# Edits to a minibinder against a bacterial FAS1-like dehydratase domain-containing protein

Target sequence: MATEEEITYDRSQLGVEHHIGTFPITREMILDFAKSTAETNPLYCDEEQARAFEYGSLIAPPTLCNIFVDGLKRPDIKLTFGDVGLFASQAIENVSPIRPGDTLEAKTYLKEVYEKTGRSGKMVFVVWETRFTNQHGDTAVFVRDSFVRRNNPKK

Starting binder sequence: MRARAEAEYEEIDDDTVLVRIIVRISDRGDGSRSRERAKTVRIIVPYDDNFKLLISRLMQKAYREILE

Modelled complex:
């Protein structure tokens, strides 16, 4: 009996936290990132003006934590589908402000694995979420990276 | 205030991706005033080693545009 390709992965990894690192946040880091991303909002680029605003200090631009997830190596989940893996999407949820002097602890976990059938065939999406927590235990940011696996079309 | 930005991409060829960005802003502070605003930006950009930085710039631009 020929069987259709069974998609399996290590389900025990779902929700299991993997420590990525602990990242001190400096004013220089925030200002450099704001410059690199062409940010003009004084909250992110002008420490003196930012002190006069709602948060009382410079704060990180919404996407700062991409500098910590870029190139992140994730545990192998033993997925049995797909010749080709691609970065499919990213979601960033900002929960509380990130300030100079904060220390963020990052933990990543397999959030979801699901299938979709598109015009070019079956695709499997692997979703990893990284939670950044400050020194007070407050969640600052969730970064969710979705990767797609698919079979490489021949010819 | 909670703010969520999402970027999706589709590979067009070896060097080029189409990026679609959706930004949603939710003011869950008072619970009854949750609002979502979605903005889709369709652009074609080179896919290279600085892709995450480019995505960060695009998401921040969308944040700025949807907030005012």
């Amino acid at each position: 009996m020929a069987t259709e390709e069974e998609i399996t992965y290590d389900r025990s990894q779902l929700g299991v936290e993997h420590h990525i690192g602990t990242f001190p946040i400096t004013r220089e880091m925030i200002l450099d990132f704001a410059k690199s991303t062409a940010e003009t909002n004084p909250l992110y680029c002008d420490e003196e003006q930012a002190r006069a605003f709602e948060y009382g200090s410079l704060i990180a631009p919404p996407t700062l934590c991409n500098i910590f997830v870029d190139g992140l190596k994730r545990p192998d989940i033993k997925l049995t589908f797909g010749d080709v893996g691609l970065f499919a999407s990213q979601a960033i949820e900002n929960v509380s402000p990130i300030r100079p002097g904060d220390t963020l602890e990052a933990k990543t976990y397999l959030k979801e694995v699901y299938e979709k059938t598109g015009r070019s065939g079956k695709m499997v999406f692997v979703v990893w979420e990284t939670r950044f927590t400050n020194q007070h235990g407050d969640t600052a940011v969730f970064v969710r990276d979705s990767f797609v696996r698919r079979n490489n079309p021949k010819k | 205030m909670r703010a969520r930005a999402e970027a999706e991409y589709e590979e067009i060829d070896d060097d080029t991706v189409l990026v679609r960005i959706i930004v949603r802003i939710s003011d869950r502070g008072d619970g009854s005033r949750s609002r979502e605003r979605a903005k889709t930006v369709r652009i074609i950009v080179p896919y290279d080693d600085n892709f995450k930085l480019l995505i960060s710039r695009l998401m921040q631009k969308a944040y700025r545009e949807i907030l005012e």

The site on the target, a FAS1-like dehydratase domain-containing protein, comprised a strand running from Leu86 to Asn94 and a neighboring surface of helices and loops that included Ser36, Thr37, Glu39, Pro62, Thr63, Asn66 and Asp70. The 68-residue binder paired its first strand with the target strand through backbone hydrogen bonds and laid its helix across the neighboring surface. All structures and binding outcomes were computational estimates, and none was measured.

Each trial made an edit to the working design, the best sequence up to that point, and was judged against it.

## Ile55→Lys

There was reason to expect that Ile55→Lys made binding neither stronger nor weaker. Ile55, in the binder helix, had no persistent partner. Lysine formed a salt bridge with target Asp70 and lay against target Phe87, while binder Lys52 lost its contact with that ring. The gain and loss may have offset each other, and the edit was not kept.

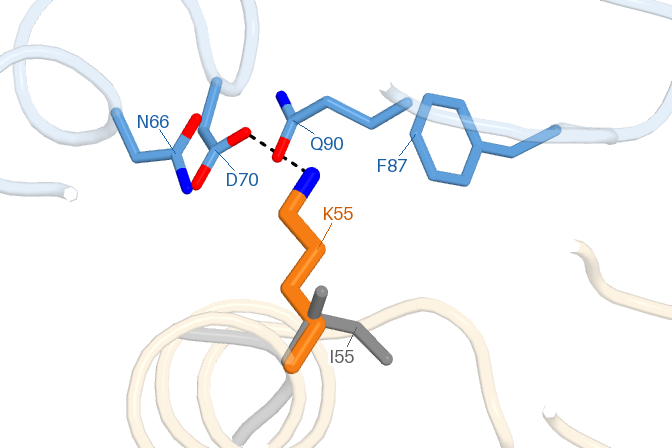
Ile55→Lys, with the old side chain in gray, the new one in orange and target Asn66, Asp70, Phe87 and Gln90 in blue. Only one of the repeated predictions is pictured each time, with dashes for its possible hydrogen bonds; the text goes by what most predictions agree on, which may be fewer bonds.

## Lys52→Leu

Our calculations indicated that Lys52→Leu strongly favored complex formation. This helix lysine had rested against target Asp70 and Phe87 and formed a salt bridge with target Asp145. Leucine gave up the bridge, kept the other contacts and also reached target Asn66 and Val69. A nonpolar side chain probably suited the space beside Val69 and Phe87 better than a charge, which is costly to withdraw from water. Leu52 entered the working design.

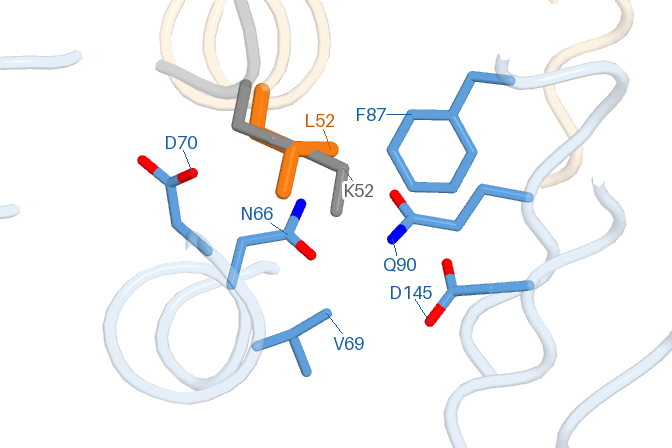
Lys52→Leu among target Asn66, Val69, Asp70, Phe87, Gln90 and Asp145.

## Leu53→Glu

Predicted engagement of the target by the Leu53→Glu variant waned sharply. Leu53 had extended from the helix to meet target Ser36. The variant could not be placed reliably on the target, so its contacts were unknown, although a carboxylate may have been poorly tolerated where a hydrocarbon had covered the surface. Leucine was retained.

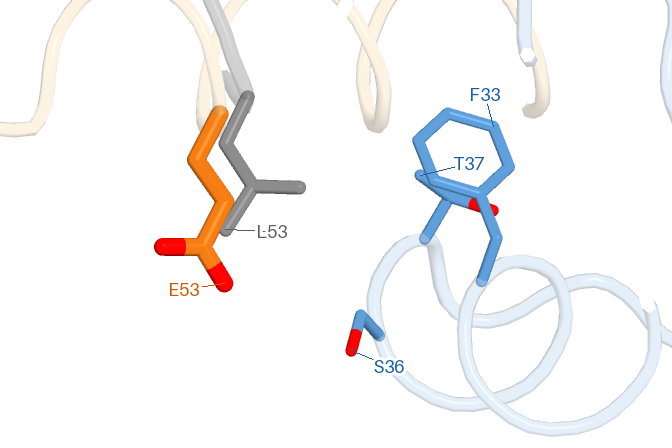
Leu53→Glu overlaid on the earlier design's pose, with target Phe33, Ser36 and Thr37.

## Tyr9→Glu

Tyr9→Glu was expected to make binding much weaker. On the binder strand, Tyr9 had lain over target Phe87, Ala88 and Ser89, with its backbone hydrogen-bonded to that of Ala88. No dependable arrangement of the complex emerged with glutamate. Exchanging a broad ring for a charged group less inclined to form strands plausibly undermined this end of the pairing, and the edit was discarded.

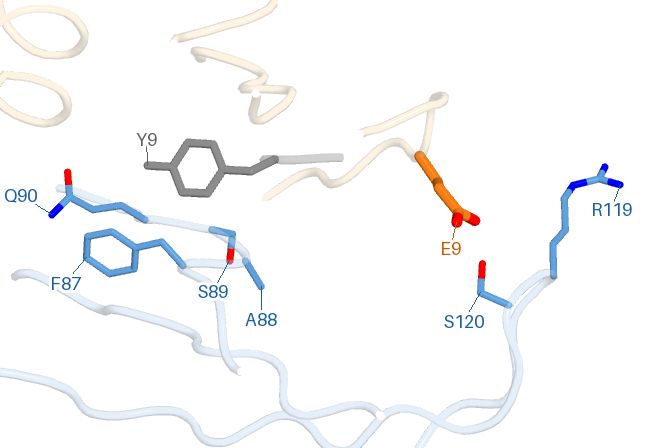
Tyr9→Glu overlaid on the earlier design's pose, with target Phe87 to Gln90, Arg119 and Ser120.

## Ala7→Asn

Our calculations indicated that Ala7→Asn disfavored complex formation. Asparagine preserved this strand position's backbone pairing with target Gln90, added a hydrogen bond to the Gln90 backbone and touched target Ser89. However, binder Tyr9 lost its backbone bond to target Ala88, and binder Leu52 and Leu53 parted from target Val69 and Ser36, respectively. Accommodating the larger side chain appeared to cost more elsewhere than it returned locally, and alanine stayed.

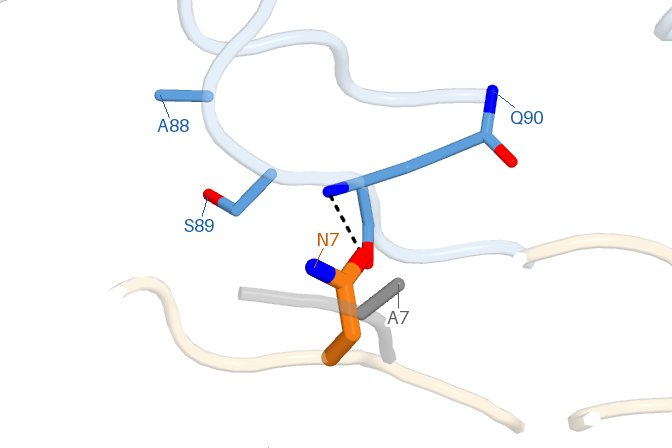
Ala7→Asn beside target Ala88, Ser89 and Gln90.

## Ala3→Met

Modelled engagement of the target by the Ala3→Met variant intensified. Ala3, near the start of the strand, had offered only backbone pairing with target Asn94. Methionine maintained this and reached target Pro62, whose nonpolar ring is a natural partner for a flexible hydrophobic chain. Binder Ser56 and Gln60 also gained hydrogen bonds to target Thr63, while binder Arg4 settled against target Glu93, away from the like charge of target Arg144. Any of these changes may have contributed, and Met3 was carried forward with Leu52.

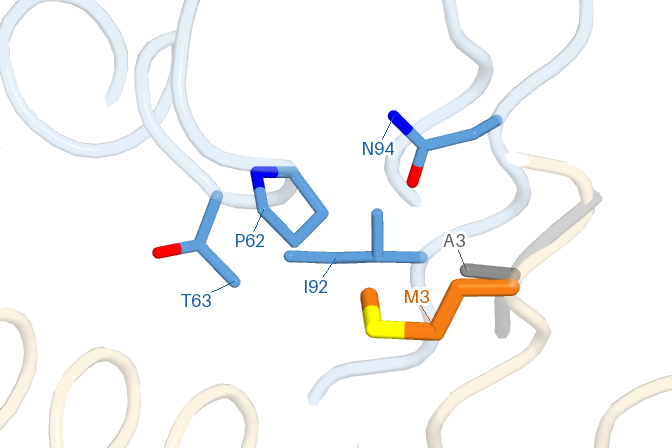
Ala3→Met with target Pro62, Thr63, Ile92 and Asn94.

## Ala7→Lys

There was reason to expect that Ala7→Lys made binding far weaker. The binder shifted so that residue 7, formerly paired with target Gln90, paired with target Ala88 and both touched and hydrogen-bonded to target Phe87. Binder Met3 and Tyr9 lost their backbone bonds to the target strand. Together with the asparagine result, this suggested that the original alignment left little room for a larger polar residue at position 7. The edit was rejected.

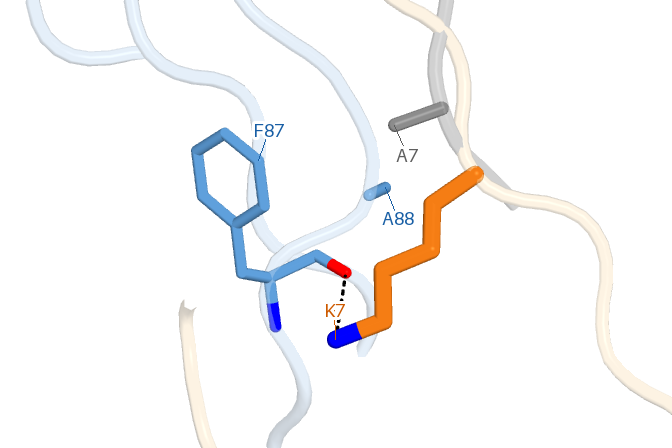
Ala7→Lys near target Phe87 and Ala88, with the old binder overlaid on the new pose.

## Met3→His

The calculations showed Met3→His disfavoring complex formation. Histidine retained the contact with target Pro62 and the backbone pairing with target Asn94, and additionally leaned on Asn94. Binder Arg4, however, returned to the vicinity of target Arg144, and binder Gln60 lost its packing against target Thr63 and its bond to that residue's backbone. The rigid, more polar ring perhaps fitted less readily than methionine, which was retained.

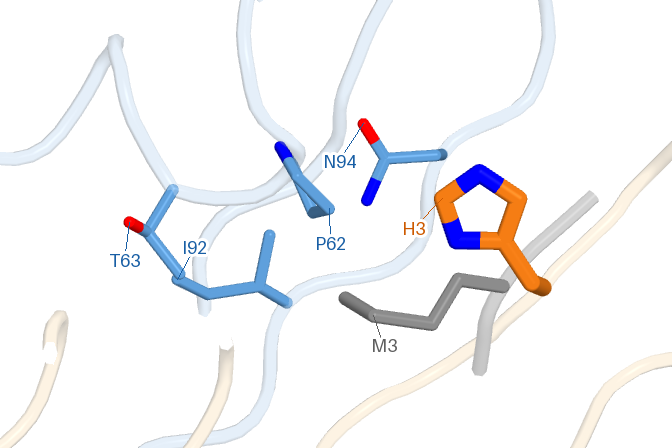
Met3→His with target Pro62, Thr63, Ile92 and Asn94.

## Met3→Leu

Engagement of the target by the Met3→Leu variant was predicted to wane. Leucine still met target Pro62, but the strand slid: residue 3 now touched and paired with target Ile92, and binder Met1 took over the pairing with target Asn94. Binder Ala5 and Ala7 lost their backbone bonds to target Ile92 and Gln90. Hydrophobicity alone thus seemed insufficient here, and methionine's unbranched reach may have mattered. Met3 remained.

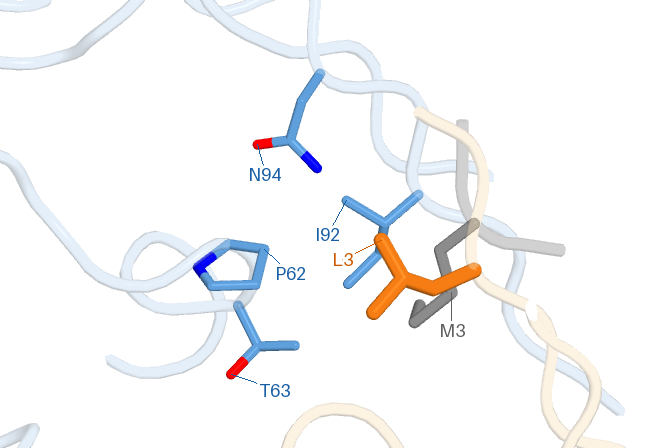
Met3→Leu near target Pro62, Thr63, Ile92 and Asn94, with the old binder overlaid on the new pose.

## Arg4→Ile

Weaker binding was expected from Arg4→Ile. Arginine at this strand position had both lain against target Glu93 and formed a salt bridge with it, whereas isoleucine kept only the packing. Binder Ser56 also lost its hydrogen bond to target Thr63. Isoleucine generally suits strands, but this apparently did not compensate for the missing charge pair, and Arg4 was kept.

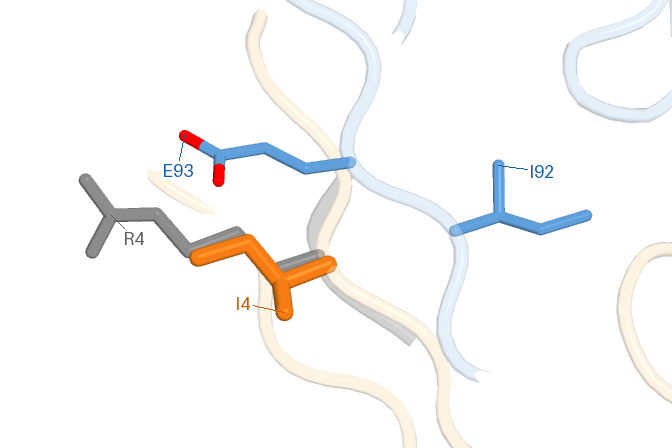
Arg4→Ile beside target Ile92 and Glu93.

## Ala5→Leu

Our calculations indicated that Ala5→Leu disfavored formation of the complex. Leucine maintained the strand's backbone bond to target Ile92 and reached target Pro62, and binder Asn50 gained a hydrogen bond to target Asp70. Against this, binder Glu11 lost its salt bridge with target Arg150, and binder Arg4 came close to target Arg144. With binder Met3 already on Pro62, further bulk may have crowded the region. The edit was not adopted.

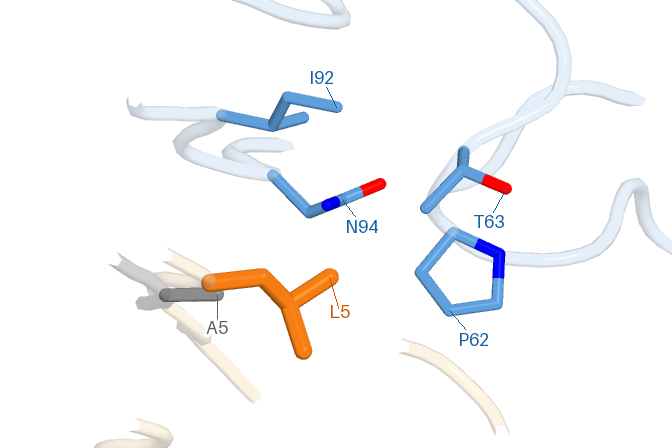
Ala5→Leu with target Pro62, Thr63, Ile92 and Asn94.

## Tyr9→Phe

Computed engagement of the target intensified with Tyr9→Phe. In the working design at this stage, tyrosine lay against target Phe87 and paired with the backbone of target Ala88. Phenylalanine kept both interactions and spread its packing to target Ala88 and Ser89. Binder Glu11 met target Leu86, although binder Met59 and Gln60 shed some contacts. Considered alongside the glutamate trial, this implied that the position valued the aromatic ring and had no need of the hydroxyl. Phe9 joined Met3 and Leu52 in the working design.

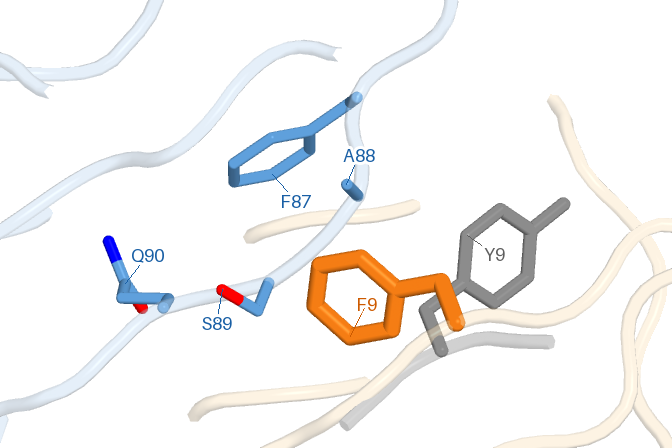
Tyr9→Phe alongside target Phe87, Ala88, Ser89 and Gln90.

## Asp49→Lys

There was reason to expect that Asp49→Lys left binding about as strong as before. Asp49, in a binder loop, had made no lasting contact, and lysine only grazed target Asp70. The position was probably too peripheral for a charge reversal to matter, and the working design was unchanged.

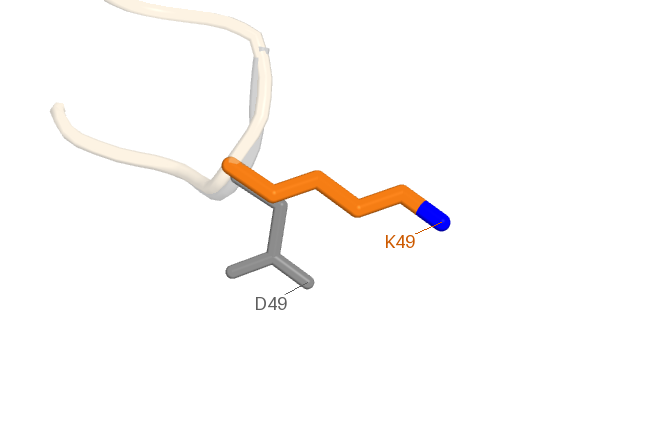
Asp49→Lys, with no target residue near enough to be drawn.

## Arg57→Tyr

Our calculations indicated that Arg57→Tyr was roughly neutral toward complex formation. Both side chains extended from the helix onto target Thr37 and Ala38, suggesting that either an arginine stem or an aromatic ring could cover this patch. Packing changes elsewhere, including renewed contact between binder Met59 and target Ile92, brought no clear advantage. Arg57 stayed.

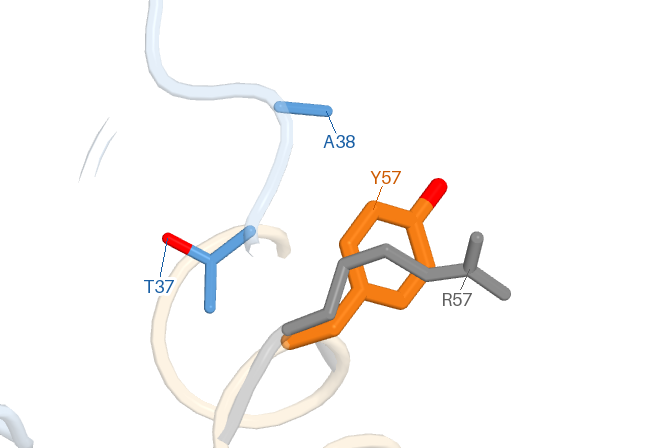
Arg57→Tyr beside target Thr37 and Ala38.

## Leu52→Ile

Predicted engagement by the Leu52→Ile variant waned. Both isomers touched target Asn66, Asp70 and Phe87, so their own contacts did not explain the difference. Nearby, binder Phe51 parted from target Phe87, although binder Ile55 and Gln60 gained packing. Isoleucine branches closer to the backbone and is less favorable in helices, which may have altered the local fit. Leucine was retained.

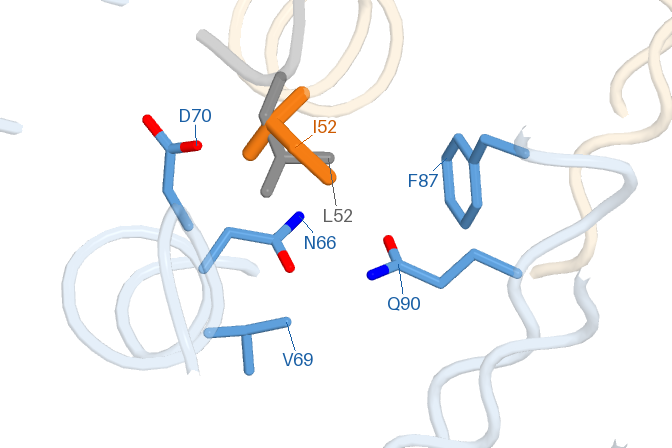
Leu52→Ile among target Asn66, Val69, Asp70, Phe87 and Gln90.

## Glu8→Ile

Glu8→Ile was expected neither to strengthen nor to weaken binding. Glutamate and isoleucine alike only brushed target Ala88 and Ser89. Side chains alternate between the faces of a strand, so residue 8 probably pointed away from the surface used by binder Ala7 and Phe9. The edit was not carried forward.

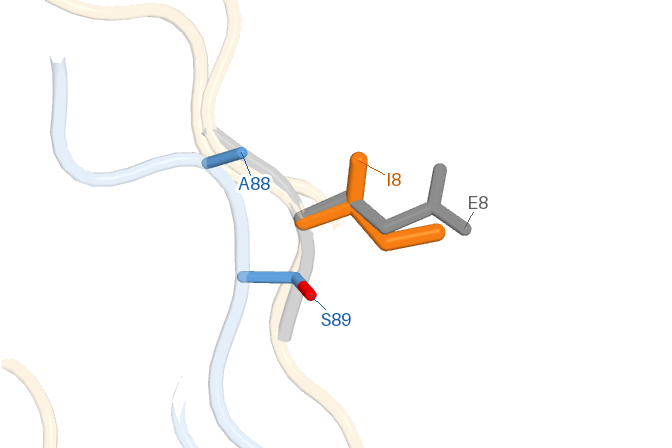
Glu8→Ile beside target Ala88 and Ser89.

## Tyr63→Asp

Our calculations indicated that Tyr63→Asp strongly disfavored complex formation. Tyr63, late in the binder helix, had rested on target Pro62, whereas the short aspartate made only glancing contact with target Tyr44 and Pro62. Despite some new packing elsewhere, binder Arg2, Glu11 and Arg64 no longer lay against target Val95, Leu86 and Glu39, respectively. Replacing the proline's aromatic cover with a charge was the likely cause, and tyrosine was kept.

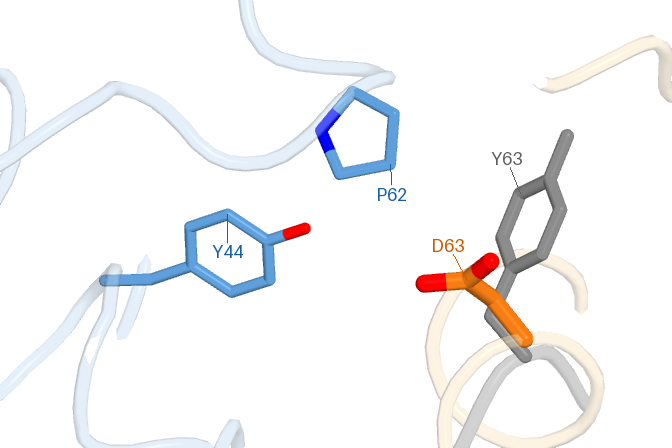
Tyr63→Asp with target Tyr44 and Pro62.

## Ala3→Met/Tyr9→Phe/Lys52→Leu

The best design overall carried Ala3→Met/Tyr9→Phe/Lys52→Leu. It was predicted to bind far better than the starting design, and its interface was modelled with confidence.

Final binder sequence: MRMRAEAEFEEIDDDTVLVRIIVRISDRGDGSRSRERAKTVRIIVPYDDNFLLLISRLMQKAYREILE

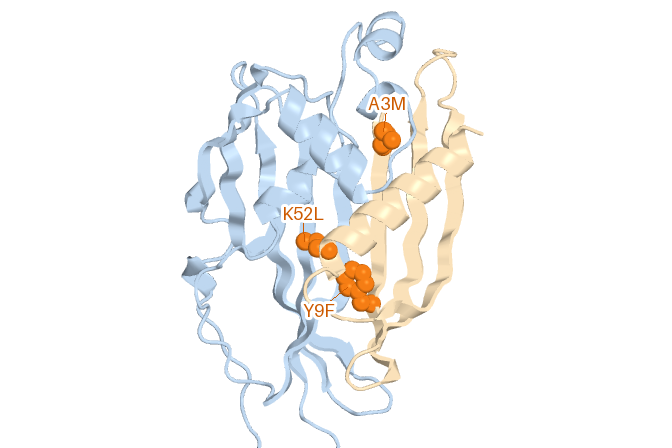
The final complex, with the target in pale blue, the binder in pale orange and the side chains of binder Met3, Phe9 and Leu52 as orange spheres.

## What the predictions favored

The predictions favored a binder strand held in register, with positions 3, 5, 7 and 9 paired to the backbones of target Asn94, Ile92, Gln90 and Ala88. Along it, they preferred flexible methionine at 3 to reach target Pro62, positively charged arginine at 4 beside target Glu93, small alanines at 5 and 7, and a nonpolar aromatic ring at 9 against target Phe87. On the helix, leucine at 52, beside target Asn66, Asp70 and Phe87, gave the largest predicted gain. Leucine at 53 against target Ser36 and tyrosine at 63 against target Pro62 also appeared important. Binder Ser56, Gln60 and Arg64 supplied polar contacts but were not tested by edits.

The predictions argued against acidic residues at binder positions 9, 53 and 63, extra bulk at 5 and 7, and histidine at 3. Even the conservative choices of leucine at 3 and isoleucine at 52 were disfavored, whereas the edits tried at 8, 49, 55 and 57 made little difference. An added contact did not by itself improve predicted binding, and the favored edits were those that extended nonpolar packing while leaving the strand pairing intact.